# Mutating an antibody against a phage protein

The target, a phage protein from Acetobacteraceae: MSYRTDRRRRQINAKGRPMQLMRPDKSASVTVTAYAPPPQAITLEDGVSVAPFAAQIAATDTAAASYTPARGDWLMDNGRRYTVTDAVPVYDGPALSGWSLIAKGVNNDVTSGLG

The starting antibody Fv, with heavy and light chains each numbered sequentially: VH: QVHLVQSGAEVKKPGASVKVSCKASGYPFTKAVIHWVRQAPGQRLEWMGWINADNGETRYSQKFQDRVTITRDTSASTAYMELSSLRSEDTAVYYCALIPLEGEIPTLEIWGQGTMVTVSS VL: DIVMTQSPDSLAVSLGERATINCKSSQNLLHEKLGFNLLAWYQQKPGQPPKLLFYWASFRASGVPDRFSGSGSGTDFTLTISSLQAEDVAVYYCHQRYSSPLTFGGGTKVEIK

A model of the two together, with the target as the first chain:
Amino acid sequence: MSYRTDRRRRQINAKGRPMQLMRPDKSASVTVTAYAPPPQAITLEDGVSVAPFAAQIAATDTAAASYTPARGDWLMDNGRRYTVTDAVPVYDGPALSGWSLIAKGVNNDVTSGLG
Amino acid sequence: QVHLVQSGAEVKKPGASVKVSCKASGYPFTKAVIHWVRQAPGQRLEWMGWINADNGETRYSQKFQDRVTITRDTSASTAYMELSSLRSEDTAVYYCALIPLEGEIPTLEIWGQGTMVTVSS
Amino acid sequence: DIVMTQSPDSLAVSLGERATINCKSSQNLLHEKLGFNLLAWYQQKPGQPPKLLFYWASFRASGVPDRFSGSGSGTDFTLTISSLQAEDVAVYYCHQRYSSPLTFGGGTKVEIK
């Protein structure tokens, strides 16, 4: 395990919190320590403000469970469910260091969020 | 179900103005940005501007800034686009499109059916 | 203004074969704070409004079949139809939402060979 992979793991552990990453059919799951700071809204030139939920996780958590994060996975954060819209591998040289997850909550779509 | 209904086709003479309406239903209108885009026959889509339906803020393409006015009526859930000093090259289908004003990621985009505006002498 | 250049202008592909559409922007579309490329793809059939296929280059809109994929970054983007079907005959547009005016490409007409 490289020094940079250890540093990433330590940083996530210091600032992160437990989340459960799972397939939507519940066929596989893994508990990960995820660093997910509060999203900040960014106003774009098309007049829309976006604040994606982003989480950083260490490869050691997913590798230990033989779990590969994928689009469509559920990410559970203290009872709140998010759907992963992208899962980007992060490398330290040739070694997988972790994953960057982008996700949306159940009520982020205005039509679904009216209730 | 979210949908946008636009006003009917218009035939105009050069120098006139046209005002196209775009009524939203099934969506909280004040939580939307409404874009206006036109398409001349056989040509690419051309963005004209947008309005924040909540606060009325607008942005216009500089090409149209002197001739276009985008407004909204929140009580009618309707946006309007008015184009003045019409020329024959303004002959096009005019579309409105609705995008949620805020969100974690932009997953919804609804287009109106289009309004044909014909400018001929 | 950001110029969006599509290639080819038209493309004839046999049913079940791969169609590849390229889009090049005159400026980098990566929003550095957000971390995504502010490019969208649309499908437009005759007499219909455009239909969103992808936003932020590679994020699939609801209801878009798996045979469609969006890729690329910076200034070079690709829309791919892995196995062309009859209902995919349309004009395809790329569109940047990085900088006003929010410009579209010239379109790529996809036909059955």

All structures and binding effects here come from computation rather than measurement.

## Variant 1

Problem: The starting design is the first parent. Its light Arg97 salt-bridges target Asp46, light Ser100 grazes target Glu45, and heavy Tyr27 grazes target Val110. True or false: light Arg97 to Ser, light Ser100 to Thr and heavy Tyr27 to Asp would boost predicted affinity.

Solution: False; predicted affinity stays level, and the parent stands. The binder shifts, losing the salt bridge and backbone bonds to target Ser49. Thr100 hydrogen-bonds to Glu45, which may compensate.

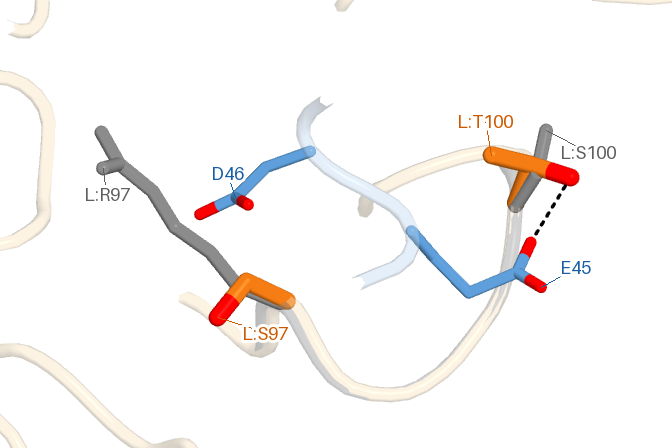
Light Arg97 to Ser and Ser100 to Thr by target Glu45 and Asp46, with the parent overlaid on the new pose (old side chains gray, new orange, target blue). In every panel, a dashed line is a polar contact in that particular model; the text follows the consensus of the predictions, so the two can differ.

## Variant 2

Problem: Heavy Glu104 (CDR-H3) hydrogen-bonds to target Asn108, heavy Pro28 brushes target Leu114, and light Arg60 has no lasting contact. Do heavy Glu104 to Asn, heavy Pro28 to Val and light Arg60 to Trp leave binding intact?

Solution: Yes, predicted binding is essentially untouched, and the parent stays. Asn104 loses the hydrogen bond, perhaps offset by a backbone bond from Val28 to target Gly113.

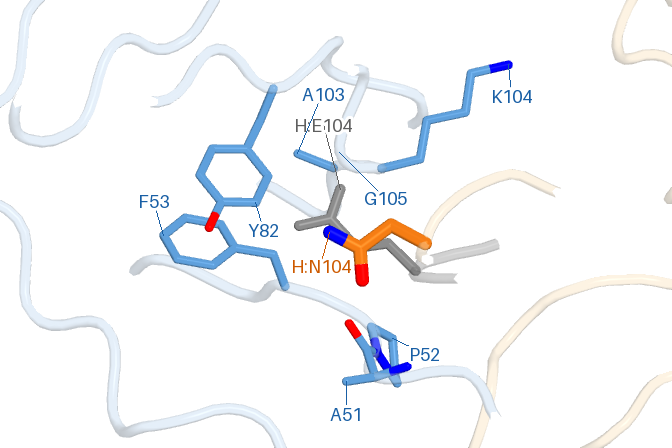
Heavy Glu104 to Asn near target Ala51, Lys104 and Gly105.

## Variant 3

Problem: Heavy Ile99 rests against target Val48, heavy Tyr27 grazes target Val110, and heavy Gly26 stands clear. Are heavy Ile99 to Val, Tyr27 to Phe and Gly26 to Gln deleterious to binding?

Solution: No, they are predicted to be neutral, and are dropped. Val99 still reaches Val48, so a smaller branched hydrophobe seems sufficient.

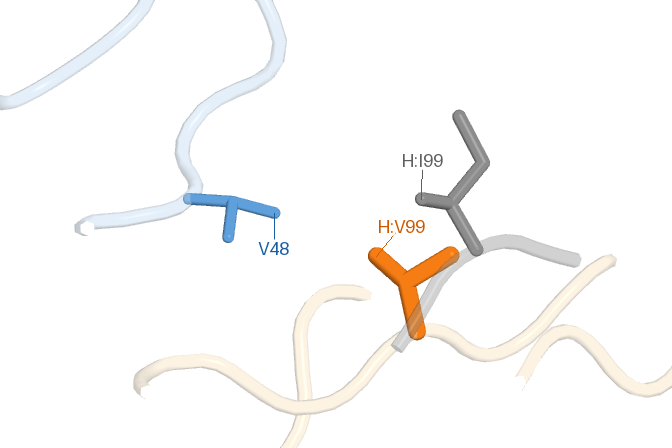
Heavy Ile99 to Val beside target Val48.

## Variant 4

Problem: Heavy Ile105 leans on target Lys104, while heavy Pro106 and Tyr27 skim target Val50 and Val110, respectively. True or false: heavy Ile105 to Phe, Pro106 to Leu and Tyr27 to Asp would boost predicted affinity.

Solution: False; computed affinity holds level, leaving the parent in place. The binder moves and Phe105 meets Val50, possibly balancing lost backbone bonds to target Ser49.

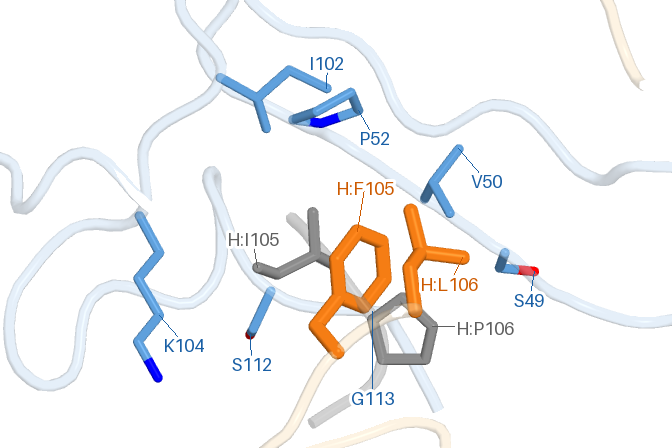
Heavy Ile105 to Phe and Pro106 to Leu near target Val50 and Lys104.

## Variant 5

Problem: Heavy Gly103 forms backbone bonds with target Ser49 and Ala51, light Phe59 brushes target Thr85, and heavy Lys31 has no stable contact. Do heavy Gly103 to Val, light Phe59 to Asn and heavy Lys31 to Ser leave binding intact?

Solution: Yes, modelled binding hardly changes, and the parent remains. Val103 keeps the same bonds, presumably because they need no particular side chain.

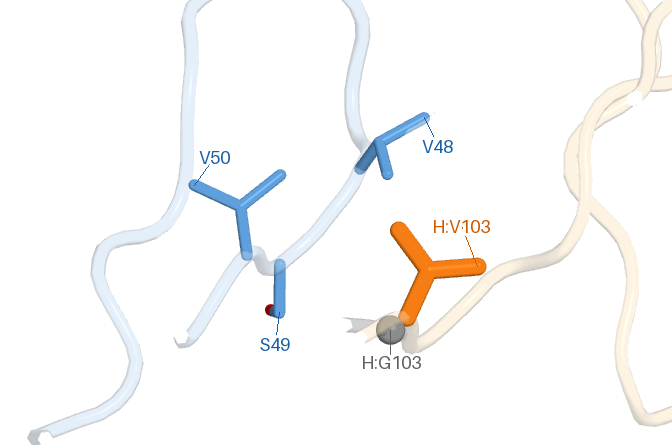
Heavy Gly103 to Val by target Val48, Ser49 and Val50, with the parent overlaid on the new pose.

## Variant 6

Problem: Heavy Glu104 bonds to target Asn108, and light Tyr98 and Ser100 graze target Glu45. Are heavy Glu104 to Leu, light Tyr98 to Asp and light Ser100 to Leu deleterious?

Solution: No, the predicted effect is neutral, and none is kept. In a shifted pose, Leu100 lies against Glu45 and Leu104 gives up the Asn108 bond, which again looks dispensable.

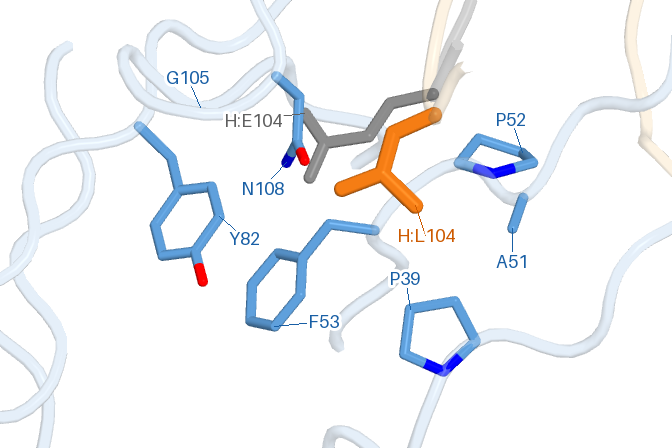
Heavy Glu104 to Leu near target Ala51, Pro52 and Asn108.

## Variant 7

Problem: Heavy Ile99 contacts target Val48, heavy Leu101 bonds backbone to backbone with target Ser49, and light Leu102 rests on target Asp46. True or false: heavy Ile99 to Gly, heavy Leu101 to Gln and light Leu102 to Ser would boost predicted affinity.

Solution: False; predicted affinity falls steeply, so the parent stays. No reliable complex emerges. Losing these hydrophobic side chains together probably removes support for the target segment around Val48.

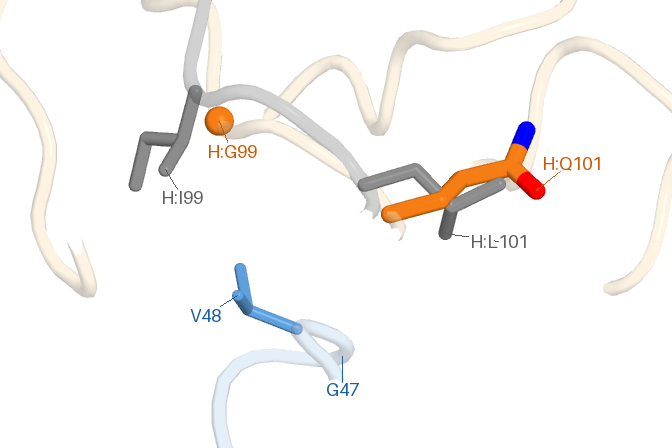
Heavy Leu101 to Gln and Ile99 to Gly by target Gly47 and Val48, with the variant overlaid on the parent's pose.

## Variant 8

Problem: Light Phe36 (CDR-L1) has no lasting contact, light Tyr98 grazes target Glu45, and heavy Thr107 grazes target Asp109. Do light Phe36 to Glu, light Tyr98 to Leu and heavy Thr107 to Asp leave binding intact?

Solution: Yes, and they improve predicted binding, making this the new parent. The binder repositions and Glu36 salt-bridges target Lys104, while Asp107 sits loosely by target Arg81. Charge pairing is a plausible reason, though no mutation is tested alone.

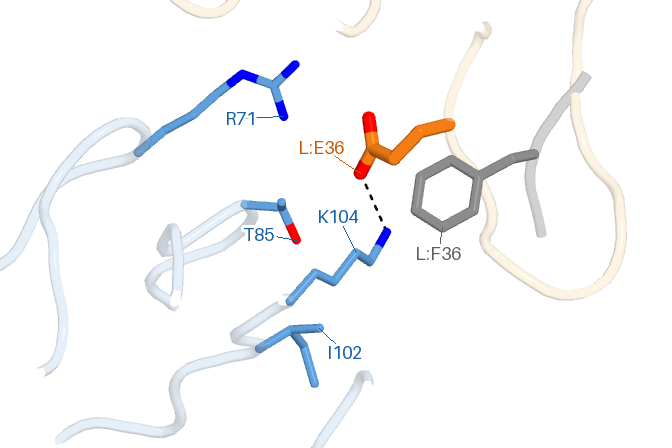
Light Phe36 to Glu near target Lys104, Arg71 and Thr85.

## Variant 9

Problem: Heavy Glu104 now only brushes target Met76, heavy Pro100 target Val106, and light Gly35 target Lys104. Are heavy Glu104 to Asp, heavy Pro100 to Lys and light Gly35 to Gln deleterious?

Solution: No; they are predicted to be advantageous, and all pass into the parent. With another shift, Asp104 salt-bridges target Arg81, and heavy Gly103 bonds to that arginine's backbone. The shorter acid may suit this spot, though its companions could contribute.

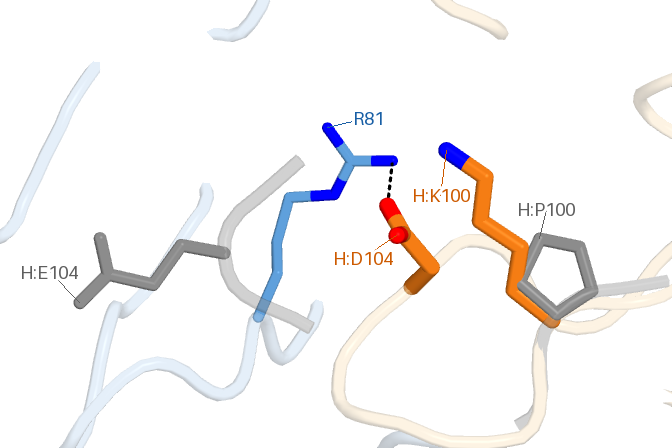
Heavy Glu104 to Asp and Pro100 to Lys by target Arg81, with the parent overlaid on the new pose.

## Variant 10

Problem: Heavy Asp104 pairs with target Arg81, light Leu34 nestles among target Ile42, Val50 and Pro52, and light Leu38 contacts target Leu44. True or false: heavy Asp104 to Gly, light Leu34 to Gln and light Leu38 to Ile would boost predicted affinity.

Solution: False; expected affinity drops sharply, and the parent is retained. The binder's placement becomes uncertain. Glycine cannot form the salt bridge, and polar glutamine likely suits the hydrophobic patch poorly.

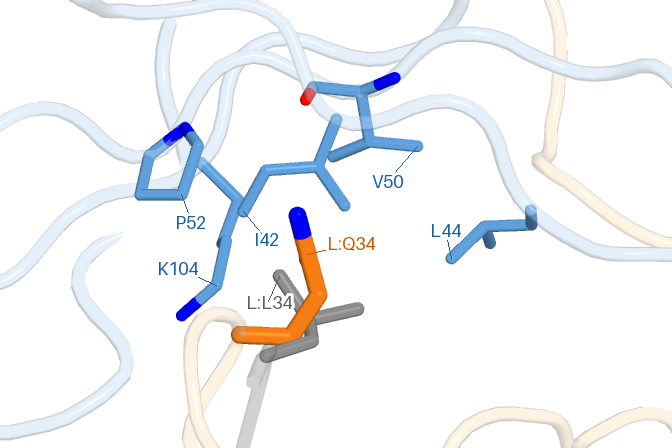
Light Leu34 to Gln among target Ile42, Leu44, Val50 and Pro52.

## Variant 11

Problem: Light Leu102 (CDR-L3) rests on target Asp46, light framework Tyr55 hydrogen-bonds to target Thr83, and heavy Ile105 skims target Arg81 and Val106. Do light Leu102 to Tyr, light Tyr55 to Phe and heavy Ile105 to Gly leave binding intact?

Solution: Yes, and computed binding improves, so this variant becomes the parent. Tyr102 hydrogen-bonds to target Glu45, heavy His35 trades Asp46's backbone for its side chain, and heavy Leu101 gains a backbone bond to target Asn108. These gains apparently outweigh lost bonds to Thr83 and the Glu45 backbone.

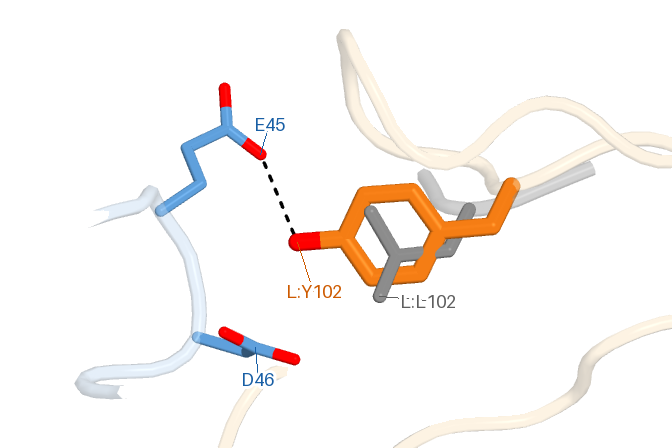
Light Leu102 to Tyr beside target Glu45 and Asp46.

## Variant 12

Problem: Light Tyr102 bonds to target Glu45, light Phe55 grazes target Thr83, and light Gln35 grazes target Lys104. Are the reversions light Tyr102 to Leu, Phe55 to Tyr and Gln35 to Gly deleterious?

Solution: Yes, they are predicted to be strongly deleterious, and are discarded. The binder slides, and older contacts around target Asp46 return. Tyr55 bonds to Lys104, but that seemingly cannot replace the lost bonds from Tyr102 to Glu45 and heavy Leu101 to target Asn108.

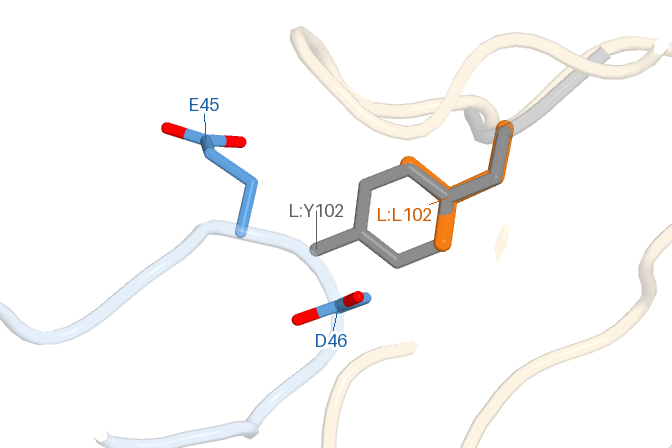
Light Tyr102 to Leu by target Glu45 and Asp46, with the parent overlaid on the new pose.

## Variant 13

Problem: Heavy Arg59 (CDR-H2) salt-bridges target Glu45, light Leu34 sits against target Ile42 and Val50, and heavy Pro106 brushes target Val106. True or false: heavy Arg59 to Pro, light Leu34 to Thr and heavy Pro106 to Asn would boost predicted affinity.

Solution: False; modelled affinity plunges, and the parent stands. No dependable binding mode is found. Proline removes the charge and may distort the backbone, while threonine offers less hydrophobic surface.

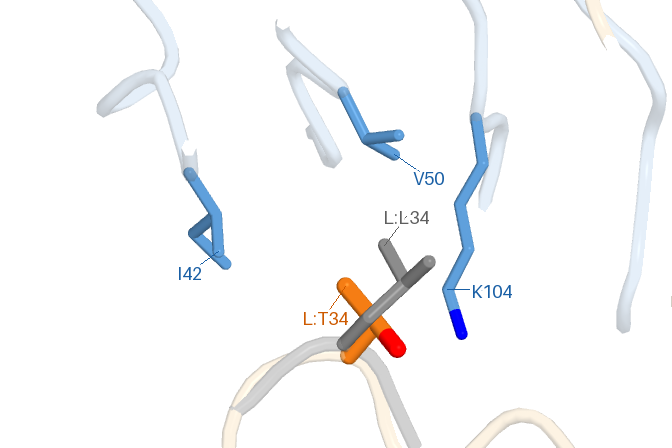
Light Leu34 to Thr near target Ile42, Val50 and Lys104.

## Variant 14

Problem: Heavy Leu101 contacts target Val48 and Asn108, and light Glu36 pairs with target Lys104. Light Phe59 (CDR-L2) now covers target Arg71, Gly72, Thr83 and Thr85. Do heavy Leu101 to Gly, light Glu36 to Gln and light Phe59 to Tyr leave binding intact?

Solution: No, they severely impair predicted binding and are not kept. The complex cannot be modelled with confidence. Losing leucine's bulk and glutamate's charge could explain this, leaving the tyrosine's effect unknown.

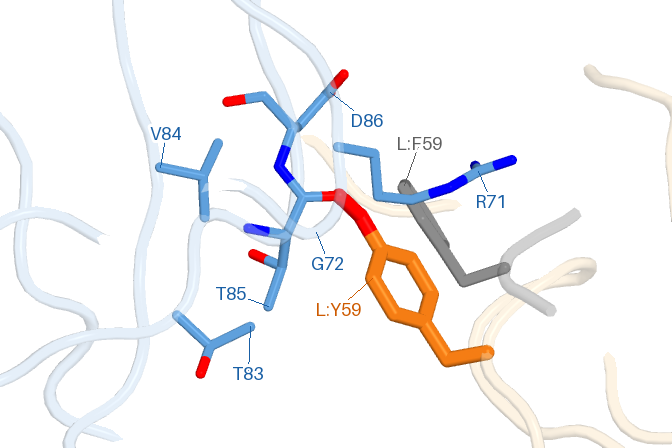
Light Phe59 to Tyr near target Arg71, Gly72, Thr83 and Thr85.

## Variant 15

Problem: Heavy Leu101 touches target Val48 and Asn108, light Leu34 touches target Ile42 and Val50, and light Arg97 salt-bridges target Asp46. Are heavy Leu101 to Ser, light Leu34 to Arg and light Arg97 to Ala deleterious?

Solution: Yes, highly deleterious in the prediction, so the parent stays. The binder docks differently, with Arg34 reaching target Arg81 and Leu114, and Ala97 at the target's C-terminus. The previous arrangement probably depends on the hydrophobic contacts removed.

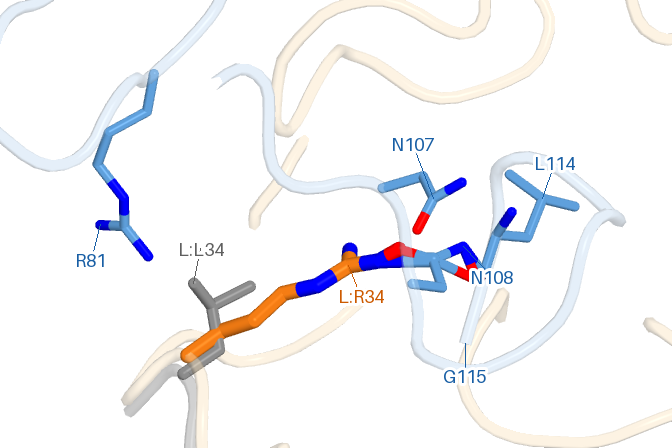
Light Leu34 to Arg near target Arg81 and Leu114, with the parent overlaid on the new pose.

## Variant 16

Problem: Heavy Asp104 lies against target Arg81, light Arg97 pairs with target Asp46, and heavy Val33 grazes that same aspartate. True or false: heavy Asp104 to Tyr, light Arg97 to Asn and heavy Val33 to Arg would boost predicted affinity.

Solution: False; predicted affinity goes far down, and the parent remains. Arg33 bonds to Asp46's backbone, but the binder is displaced. Tyr104 leaves Arg81, Asn97 loses contact, and heavy Ile99 and Leu101 release target Val48; these combined losses likely explain the fall.

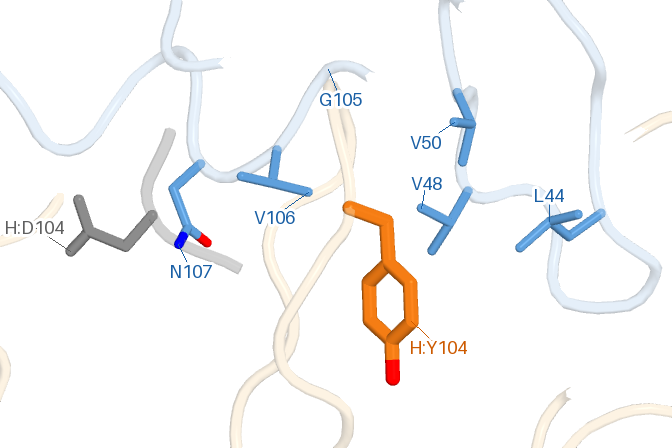
Heavy Asp104 to Tyr near target Gly105, Val106 and Asn107, with the parent overlaid on the new pose.

## The final design

Variant 11, which also carries the mutations of variants 8 and 9, is the best overall and is predicted to bind far better than the starting design: VH: QVHLVQSGAEVKKPGASVKVSCKASGYPFTKAVIHWVRQAPGQRLEWMGWINADNGETRYSQKFQDRVTITRDTSASTAYMELSSLRSEDTAVYYCALIKLEGDGPDLEIWGQGTMVTVSS VL: DIVMTQSPDSLAVSLGERATINCKSSQNLLHEKLQENLLAWYQQKPGQPPKLLFFWASFRASGVPDRFSGSGSGTDFTLTISSLQAEDVAVYYCHQRLSSPYTFGGGTKVEIK

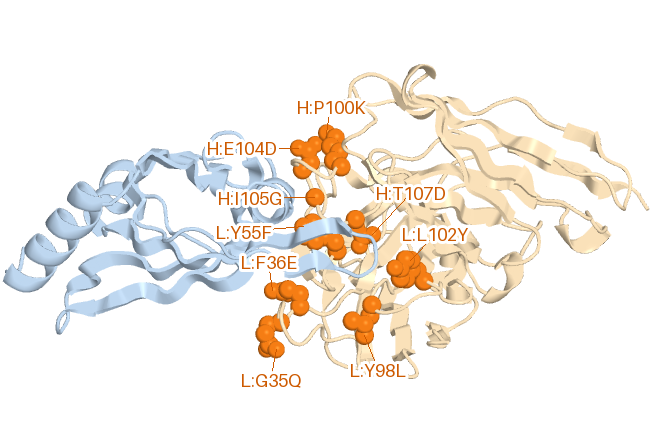
The final complex, with the target pale blue, the binder pale orange and side chains that differ from the start as orange spheres.

## What this target wants

The predictions favor hydrophobic cover for target Ile42, Val48 and Val50, supplied by light Leu34 and heavy Ile99 and Leu101. Valine is tolerated at heavy 99, but every variant replacing either leucine fares far worse. Light Phe59 adds an aromatic face near target Thr83 and Thr85.

They also favor matched charges and hydrogen bonds. Target Glu45 takes heavy Arg59 and light Tyr102, while target Asp46 takes heavy His35 and light Arg97. Target Lys104 and Arg81 are met by acids, light Glu36 and heavy Asp104.

The modelled results argue against small or polar replacements for the two leucines, and against stripping these polar partners once the interface has formed around them. Heavy 104 and light 97 tolerate change early, yet later variants altering them lose heavily. Because mutations always come in groups, each residue's role remains an inference.